# Fitting a nanobody to the helices of a plasmid stabilization protein

This site on a bacterial plasmid stabilization system protein puts two kinds of chemistry side by side. One helix displays carboxylates, which are costly to take out of water, while its neighbour exposes nonpolar side chains. A binder has to accommodate both with one surface.

Target sequence: MQLELSRYIEGDLDDIADYIAQDNPIRAVTFIQDIRTKFFDIQHHPLIYQLRPDIGEDARMATHGSYAILFRIMGEIIRIERVIYGSRDLSGIFKPSKWCAPEQT

Starting nanobody (VHH): EVQLVESGGGLVQAGGSLRLFCAASGFAVRDYVMAWLRQAPGKRREWVALIITRRTRAYADSVKDRFTISRDNAKNTVSLQMNSLKPEDTAIYFCARLIGSPNTLWGQGTQVTVSS

Folding the sequences together gives this model.
């Protein structure tokens, strides 16, 4: 399967890295590297991660620390849609029509 | 083949400036955490500047406000602008792609010598 990142992922990673690097630049490096490694894990084993129909149709979720990685399977493509702070109930944060990018990237 | 090649080092007077360049081949610099590190004689290698994401940059305290790391995705290069150089900045400077040990890719380094 091929891995694809939505247009929101760069901004999501920027926000995470900015937040952590204020006090701990080396931890920001390792945290971003760990998230990117998780994308690789999702690409190779996408079905082990739970469905989250409360977030959106075909939505699946993985976690790293307190961050949720939201993705979906689109035929032969795994698309990572968001990486968001999500130790809380995520169903109230997104409307179903907004959970994923309207266009691929 | 995956490769990093540093250039731009040399001898400079204290208070002067240099710009280092790192040319990457075999991968896109935009996809990785990129770094400049340095190793002075008799000292451990230390990180100097980081590009963590598209926007996020970080610097060691010893070089903050004097050094600027930047990236040119079209040329697939990373650079380090070094201003207000001090004799203690004398070191071999390395460009690195950080993907976790042991998978860190290093260049061969470029010597920077700052004379008083």
């Amino acid at each position: 399967m091929q891995l694809e990142l939505s247009r929101y992922i760069e901004g999501d990673l920027d926000d995470i890295a900015d937040y952590i690097a204020q006090d701990n630049p080396i931890r920001a490096v390792t945290f971003i590297q760990d998230i990117r490694t998780k994308f690789f894990d999702i690409q190779h084993h996408p079905l082990i991660y739970q469905l989250r129909p409360d977030i959106g149709e075909d939505a699946r979720m993985a976690t790293h620390g307190s961050y949720a990685i939201l993705f979906r399977i689109m035929g032969e493509i795994i698309r990572i849609e968001r990486v968001i702070y999500g130790s809380r109930d995520l169903s109230g944060i997104f409307k179903p029509s907004k959970w994923c990018a309207p266009e691929q990237t | 083949e995956v490769q990093l090649v540093e250039s731009g080092g040399g001898l400079v007077q204290a208070g002067g400036s240099l710009r280092l360049f790192c040319a990457a081949s075999g991968f896109a610099v935009r996809d990785y955490v990129m770094a400049w590190l340095r190793q002075a004689p008799g000292k451990r290698r230390e990180w100097v500047a980081l590009i963590i994401t598209r926007r996020t940059r970080a610097y060691a305290d010893s070089v903050k406000d004097r050094f600027t790391i930047s990236r040119d995705n079209a040329k697939n290069t990373v650079s380090l602008q070094m201003n207000s150089l001090k004799p203690e900045d004398t070191a071999i400077y390395f460009c690195a792609r950080l993907i976790g040990s042991p998978n860190t890719l290093w260049g061969q380094g470029t010597q920077v010598t700052v004379s008083s």

All structures and binding outcomes here come from computation, not measurement. Numbering runs sequentially along each chain instead of following an antibody scheme. Mutations are always in the nanobody, and each design is made from and compared with the reference, the best design so far.

## CDR2 and the loops around it

The first design combines D31N with L50A and is expected to be a much weaker binder than the start. L50 in CDR2 normally rests against target P25 and V29, whereas D31 in CDR1 only grazes target R36. The variant has no reliable modelled placement, but alanine's short reach is a plausible cause.

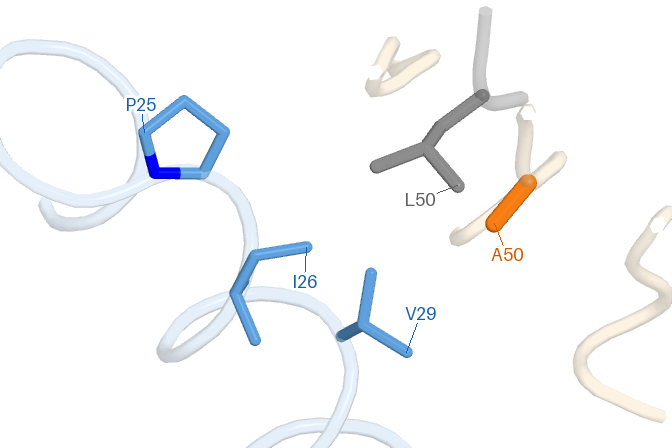
L50A beside target P25, I26 and V29, with the old side chain in gray, the new in orange and target residues in blue. Here and below, any dashes link polar atoms that lie close in one sampled model; the text follows the consensus of the predictions, so the two can differ.

R55Y with G100Y is predicted to impair binding severely. R55 forms salt bridges with target D14, D15 and D18, which neutral tyrosine cannot replace. G100 in CDR3 merely brushes target Q33. Lost charge is a reasonable explanation, though without a dependable structure the effect of either new ring is unknown.

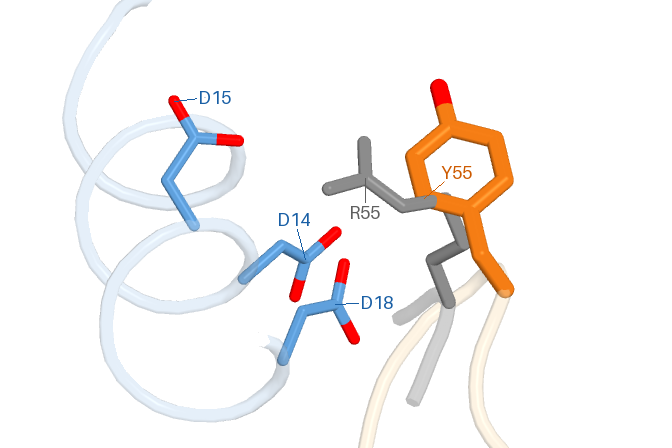
R55Y with target D14, D15 and D18.

Together, I52T, T53G and I99Q give what is expected to be a far weaker binder. I52 lies against target A28, V29 and I32, while T53 contacts target L13 and I32 and hydrogen-bonds to D14. I99 hardly reaches target Q33. No convincing complex emerges, possibly because the CDR2 mutations remove side-chain material from between the helices.

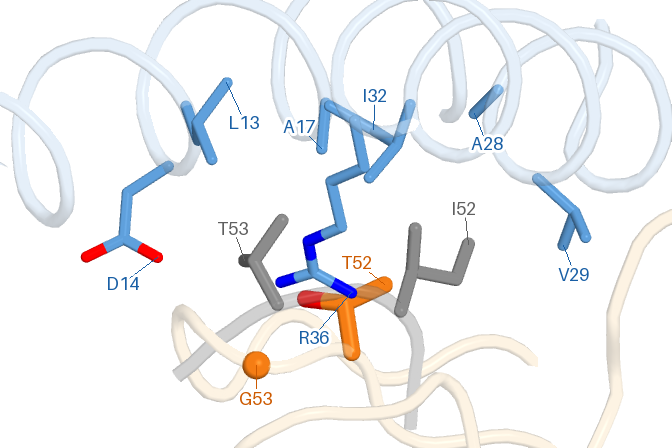
I52T and T53G laid onto the reference pose, near target L13, D14, A28, V29 and I32.

L50F paired with I99V is predicted to improve binding, and this design becomes the reference. F50 keeps the contact with target V29 but gives up P25, and V99 lightly touches target Q33 and T37. In CDR1, D31 gains a backbone hydrogen bond to target R36, and Y32 meets target F40. Against that, V33 loses target V29, W47 loses target P25, and T56 loses its bond to the backbone of target D14. The CDR1 gains may outweigh these losses, but neither mutation can be credited alone.

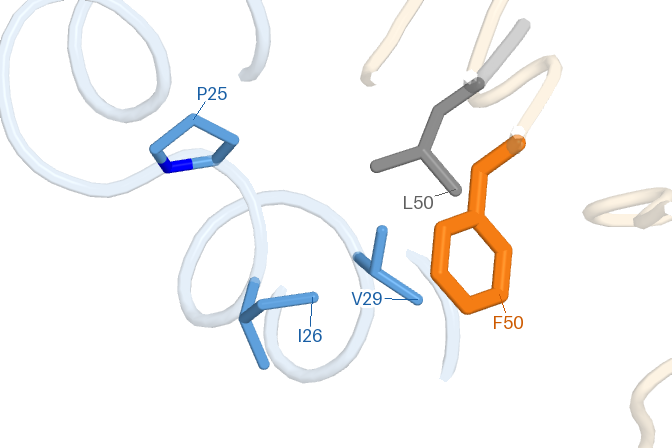
L50F next to target P25, I26 and V29.

Adding R30S, F50N and I52P is predicted to impair binding greatly. R30 only skims target E10 and R36, but F50 and I52 both cover target V29, with I52 also reaching A28 and I32. Asparagine is a polar partner for that surface, and proline may distort CDR2. Both are inferences, as the variant cannot be placed reliably.

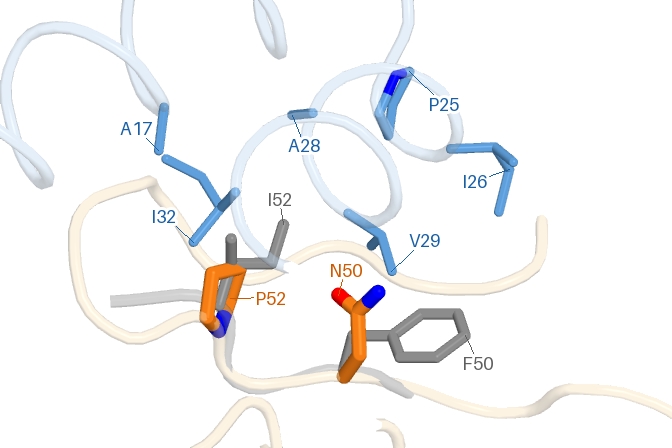
I52P and F50N overlaid on the reference pose, with target P25, A28, V29 and I32.

## CDR1, CDR3 and the loop between

With D31V and G100D, the nanobody is expected to be a weaker binder. D31's backbone hydrogen bond to target R36 fades to a marginal contact. G100's backbone bond to target T37 disappears, and D100 finds no lasting partner. Side chains influence backbone shape, so the mutations may shift both loops out of bonding position.

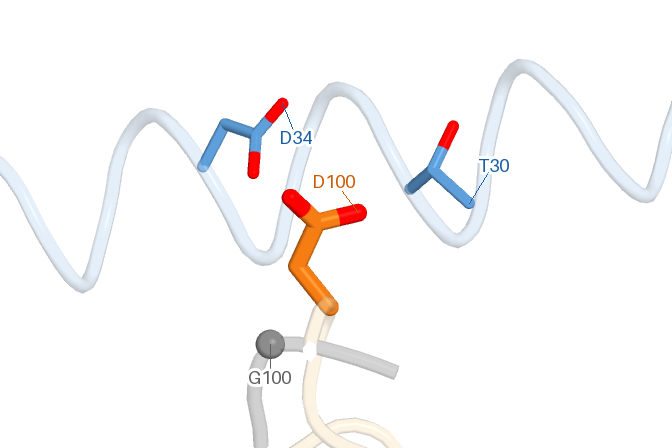
G100D near target T30 and D34, with the old binder laid onto the new pose.

The combination of T53R, R55Y and L98I is predicted to impair binding sharply. Small T53 fits among target L13, D14, A17 and I32, where arginine may be too bulky, and R55Y again removes a charge facing the acidic helix. L98 contacts target Q33 and makes a backbone hydrogen bond to it. No trustworthy pose is available to show which change matters most.

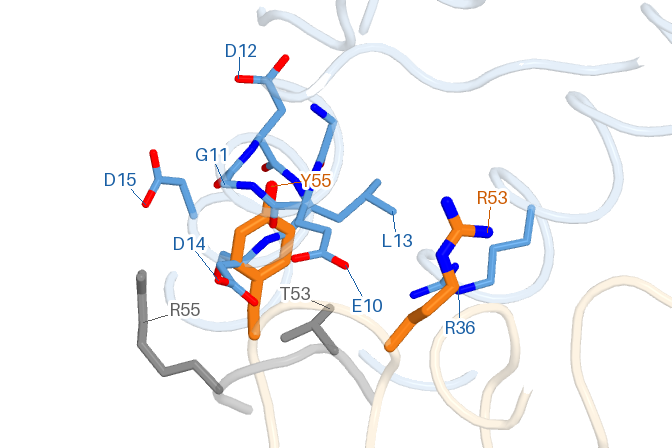
T53R and R55Y laid onto the reference pose, around target E10, L13, D14, D15 and R36.

A design carrying D31N, Y32H and G100F is expected to be a much stronger binder, and all three mutations pass into the new reference. N31 retains the backbone bond to target R36, while H32 gives up target F40 and only brushes R36. Position 100 trades its backbone bond to target T37 for contact with target I26, V29 and T30.

Elsewhere, V33 regains target V29, T56 settles against target D18 and V99 gains a backbone bond to target Q33, although R54 loses some packing against target D14. Covering nonpolar surface with a phenyl ring is an attractive explanation, but G100F is never tested alone.

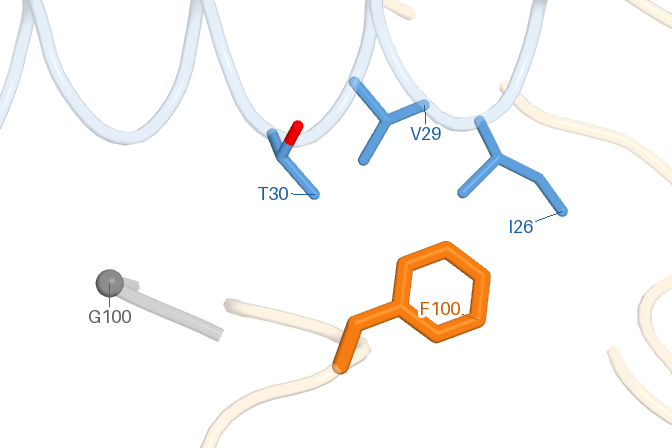
G100F with target I26, V29 and T30, the old binder superimposed on the new pose.

## The acidic helix and its nonpolar neighbour

V33Y plus R54K is expected to yield a far weaker binder. V33 sits against target V29, I32 and Q33, where tyrosine may not fit. R54 forms salt bridges with target E10 and D14, and lysine keeps the charge but lacks arginine's broad, flat hydrogen-bonding group. Either change could explain why the variant has no well-defined pose.

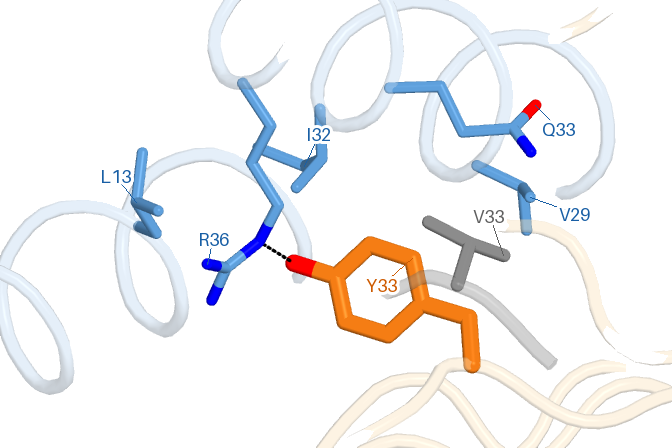
V33Y among target L13, V29, I32, Q33 and R36.

Introducing F50M, R54V and R55G is predicted to impair binding heavily. The nanobody adopts a different pose, in which M50 touches target P25 and V29 but neither V54 nor G55 holds a steady contact. The arginines' salt bridges to target E10, D14, D15 and D18 are gone, and nonpolar contact at position 50 apparently cannot compensate.

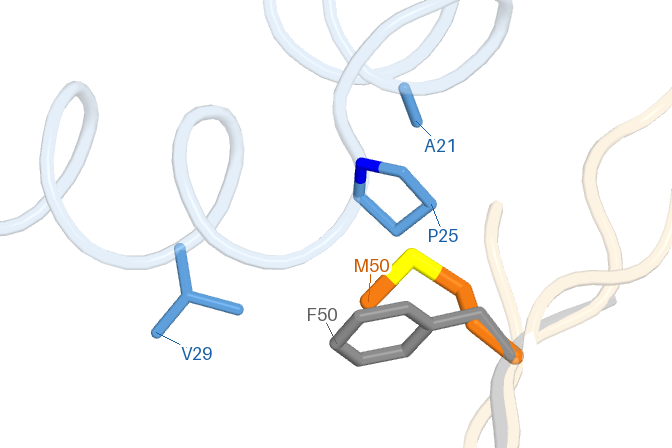
F50M near target A21, P25 and V29, with the old binder laid onto the new pose.

The design with R30Y and R54T is expected to be a much weaker binder. R30's faint contact with target R36 vanishes. T54 keeps the backbone bond to target D14 but loses the salt bridges to E10 and D14. N31 also loses its bond to target R36 and V33 leaves target I32, while F100 reaches target T37 and L98 swaps packing for a backbone bond at target Q33. The result suggests that R54's side chain supplies something its backbone cannot.

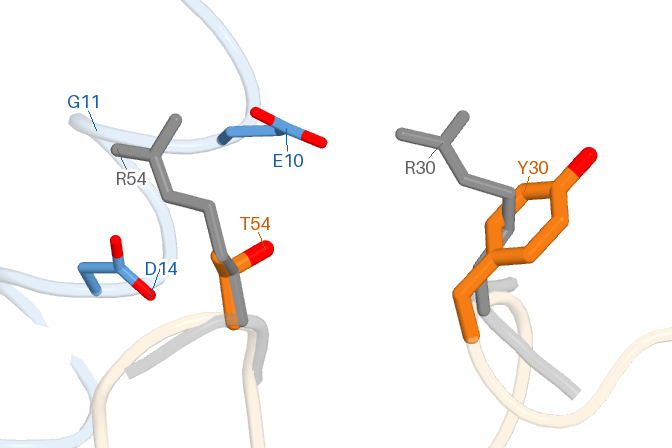
R54T and R30Y, with target E10, G11 and D14.

F50L together with T53V is predicted to impair binding markedly. L50 still covers target V29. Valine resembles threonine in shape and stays against target L13, D14 and I32, but it has no hydroxyl to bond with D14 and no longer touches A17. T56 gains hydrogen bonds to target D14, yet R55 loses its salt bridge to target D18, and V33 loses target I32 and Q33. A methyl group replacing a hydroxyl beside a carboxylate is the likely problem.

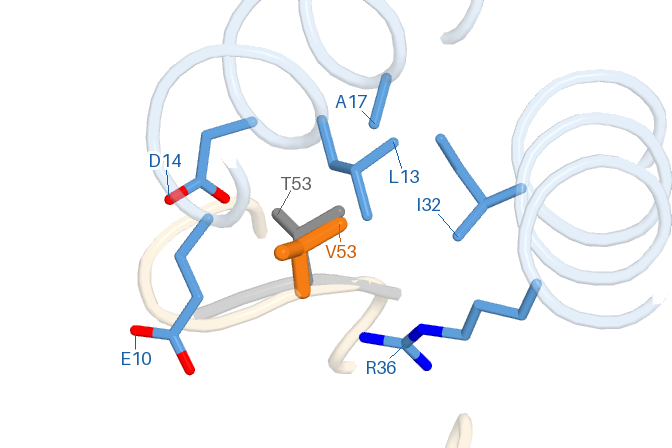
T53V surrounded by target E10, L13, D14, A17, I32 and R36.

Pairing F50L with L98S gives a design that is expected to be a stronger binder, and it becomes the reference. L50 maintains contact with target V29, while the smaller S98 only grazes target Q33, which leucine lay against. V33 loses target I32 and F100 loses target T30, so the contacts do not explain the gain. Because F50L is tolerated here, T53V looks more likely to be responsible for the preceding result.

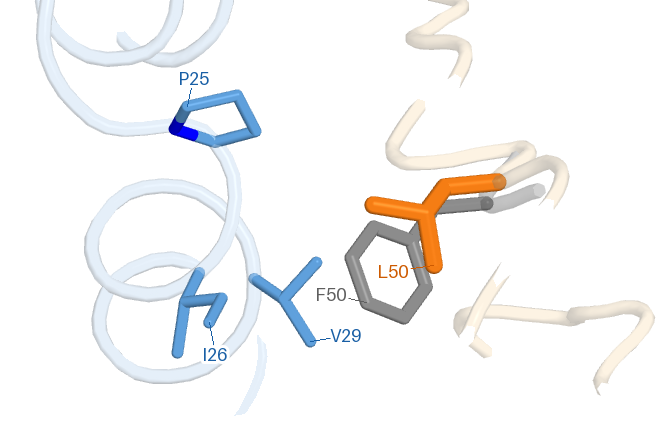
F50L beside target P25, I26 and V29.

R54H and R55D, made together, are predicted to impair binding drastically. Both arginines pair with the acidic helix, R54 with target E10 and D14, and R55 with target D14, D15 and D18. Histidine is mostly uncharged at neutral pH and aspartate should repel those groups, which may be why no credible complex is found.

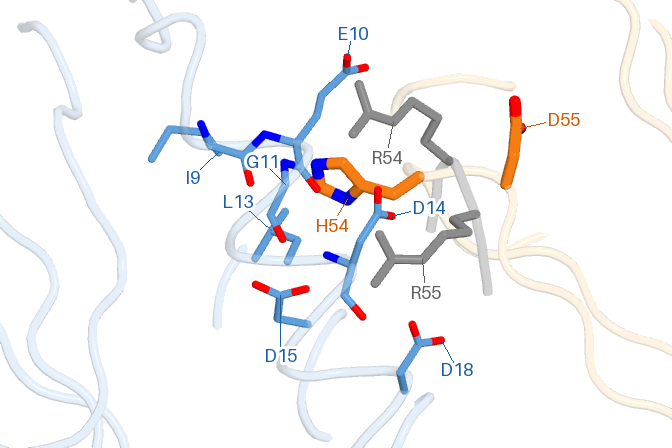
R54H and R55D overlaid on the reference pose, with target E10, D14, D15 and D18.

## The surface around target V29

With R30N and L50A, a far weaker binder is expected. Position 30 remains at the fringe of target R36, but A50 scarcely reaches target V29. V33 loses that same residue and T53 loses target A17. A new backbone bond from I52 to target R36 and renewed contact between F100 and target T30 seem not to make up the difference. As in the first design, alanine appears too small for position 50.

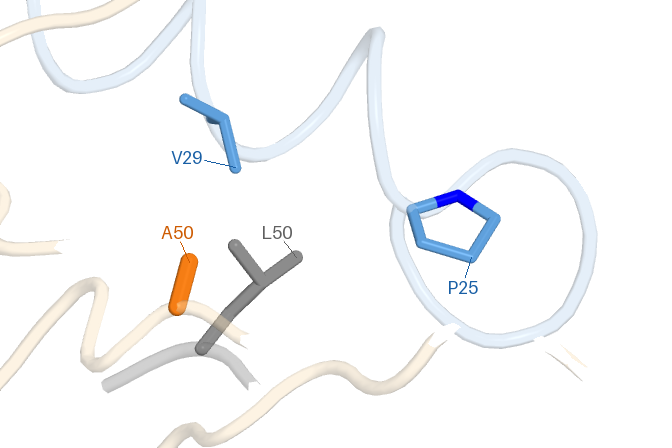
L50A with target P25 and V29.

Combining I52T with F100Y is predicted to impair binding substantially. I52 contacts target A17, A28, V29 and I32, and F100 covers target I26 and V29. Each mutation brings a hydroxyl to a nonpolar surface, where it may shed water without finding a partner. The variant's placement is too uncertain to confirm this.

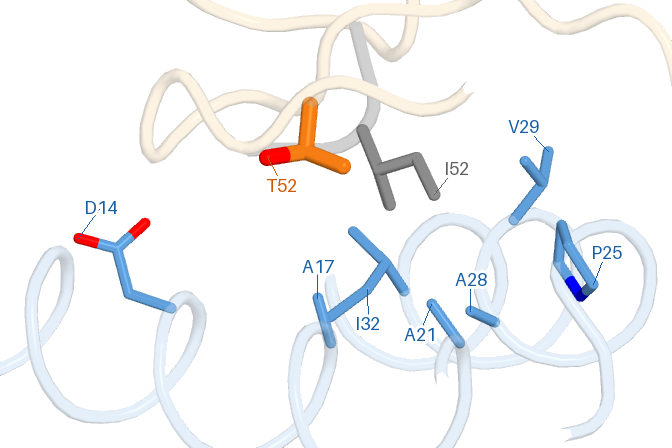
I52T laid onto the reference pose, among target A17, A28, V29 and I32.

## The whole interface

The best design overall is the reference produced by F50L and L98S, and it is expected to be a much stronger binder than the start. It carries D31N, Y32H, L98S, I99V and G100F, with position 50 back to its original leucine.

Final sequence: EVQLVESGGGLVQAGGSLRLFCAASGFAVRNHVMAWLRQAPGKRREWVALIITRRTRAYADSVKDRFTISRDNAKNTVSLQMNSLKPEDTAIYFCARSVFSPNTLWGQGTQVTVSS

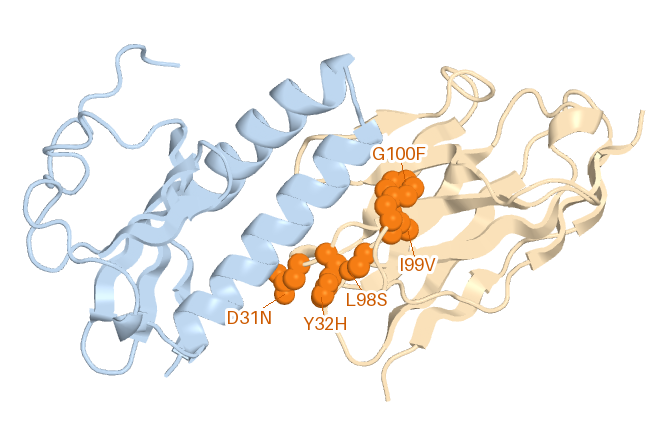
The final complex, with the target in pale blue, the nanobody in pale orange and side chains that differ from the start as orange spheres.

This interface is modelled with confidence, and CDR2 carries much of it. Facing target E10, D14, D15 and D18, the predictions favor arginines at binder positions 54 and 55. They also favor a small hydroxyl-bearing residue at 53, where threonine bonds to target D14.

Around target V29, they favor well-fitted nonpolar side chains on the binder: compact valine at 33, leucine or phenylalanine at 50, isoleucine at 52 and phenylalanine at 100. Binder V99 adds a backbone bond to target Q33, and position 98 does not seem to need a large side chain. Binder W47, T56 and A58 also make contacts but are never varied.

The predictions disfavor replacing either CDR2 arginine, removing the hydroxyl at 53, adding bulk at 33 or 53, shrinking 50 to alanine, and placing polar groups at 50, 52 or 100. Every design changes several residues at once, so these preferences are inferences from combinations.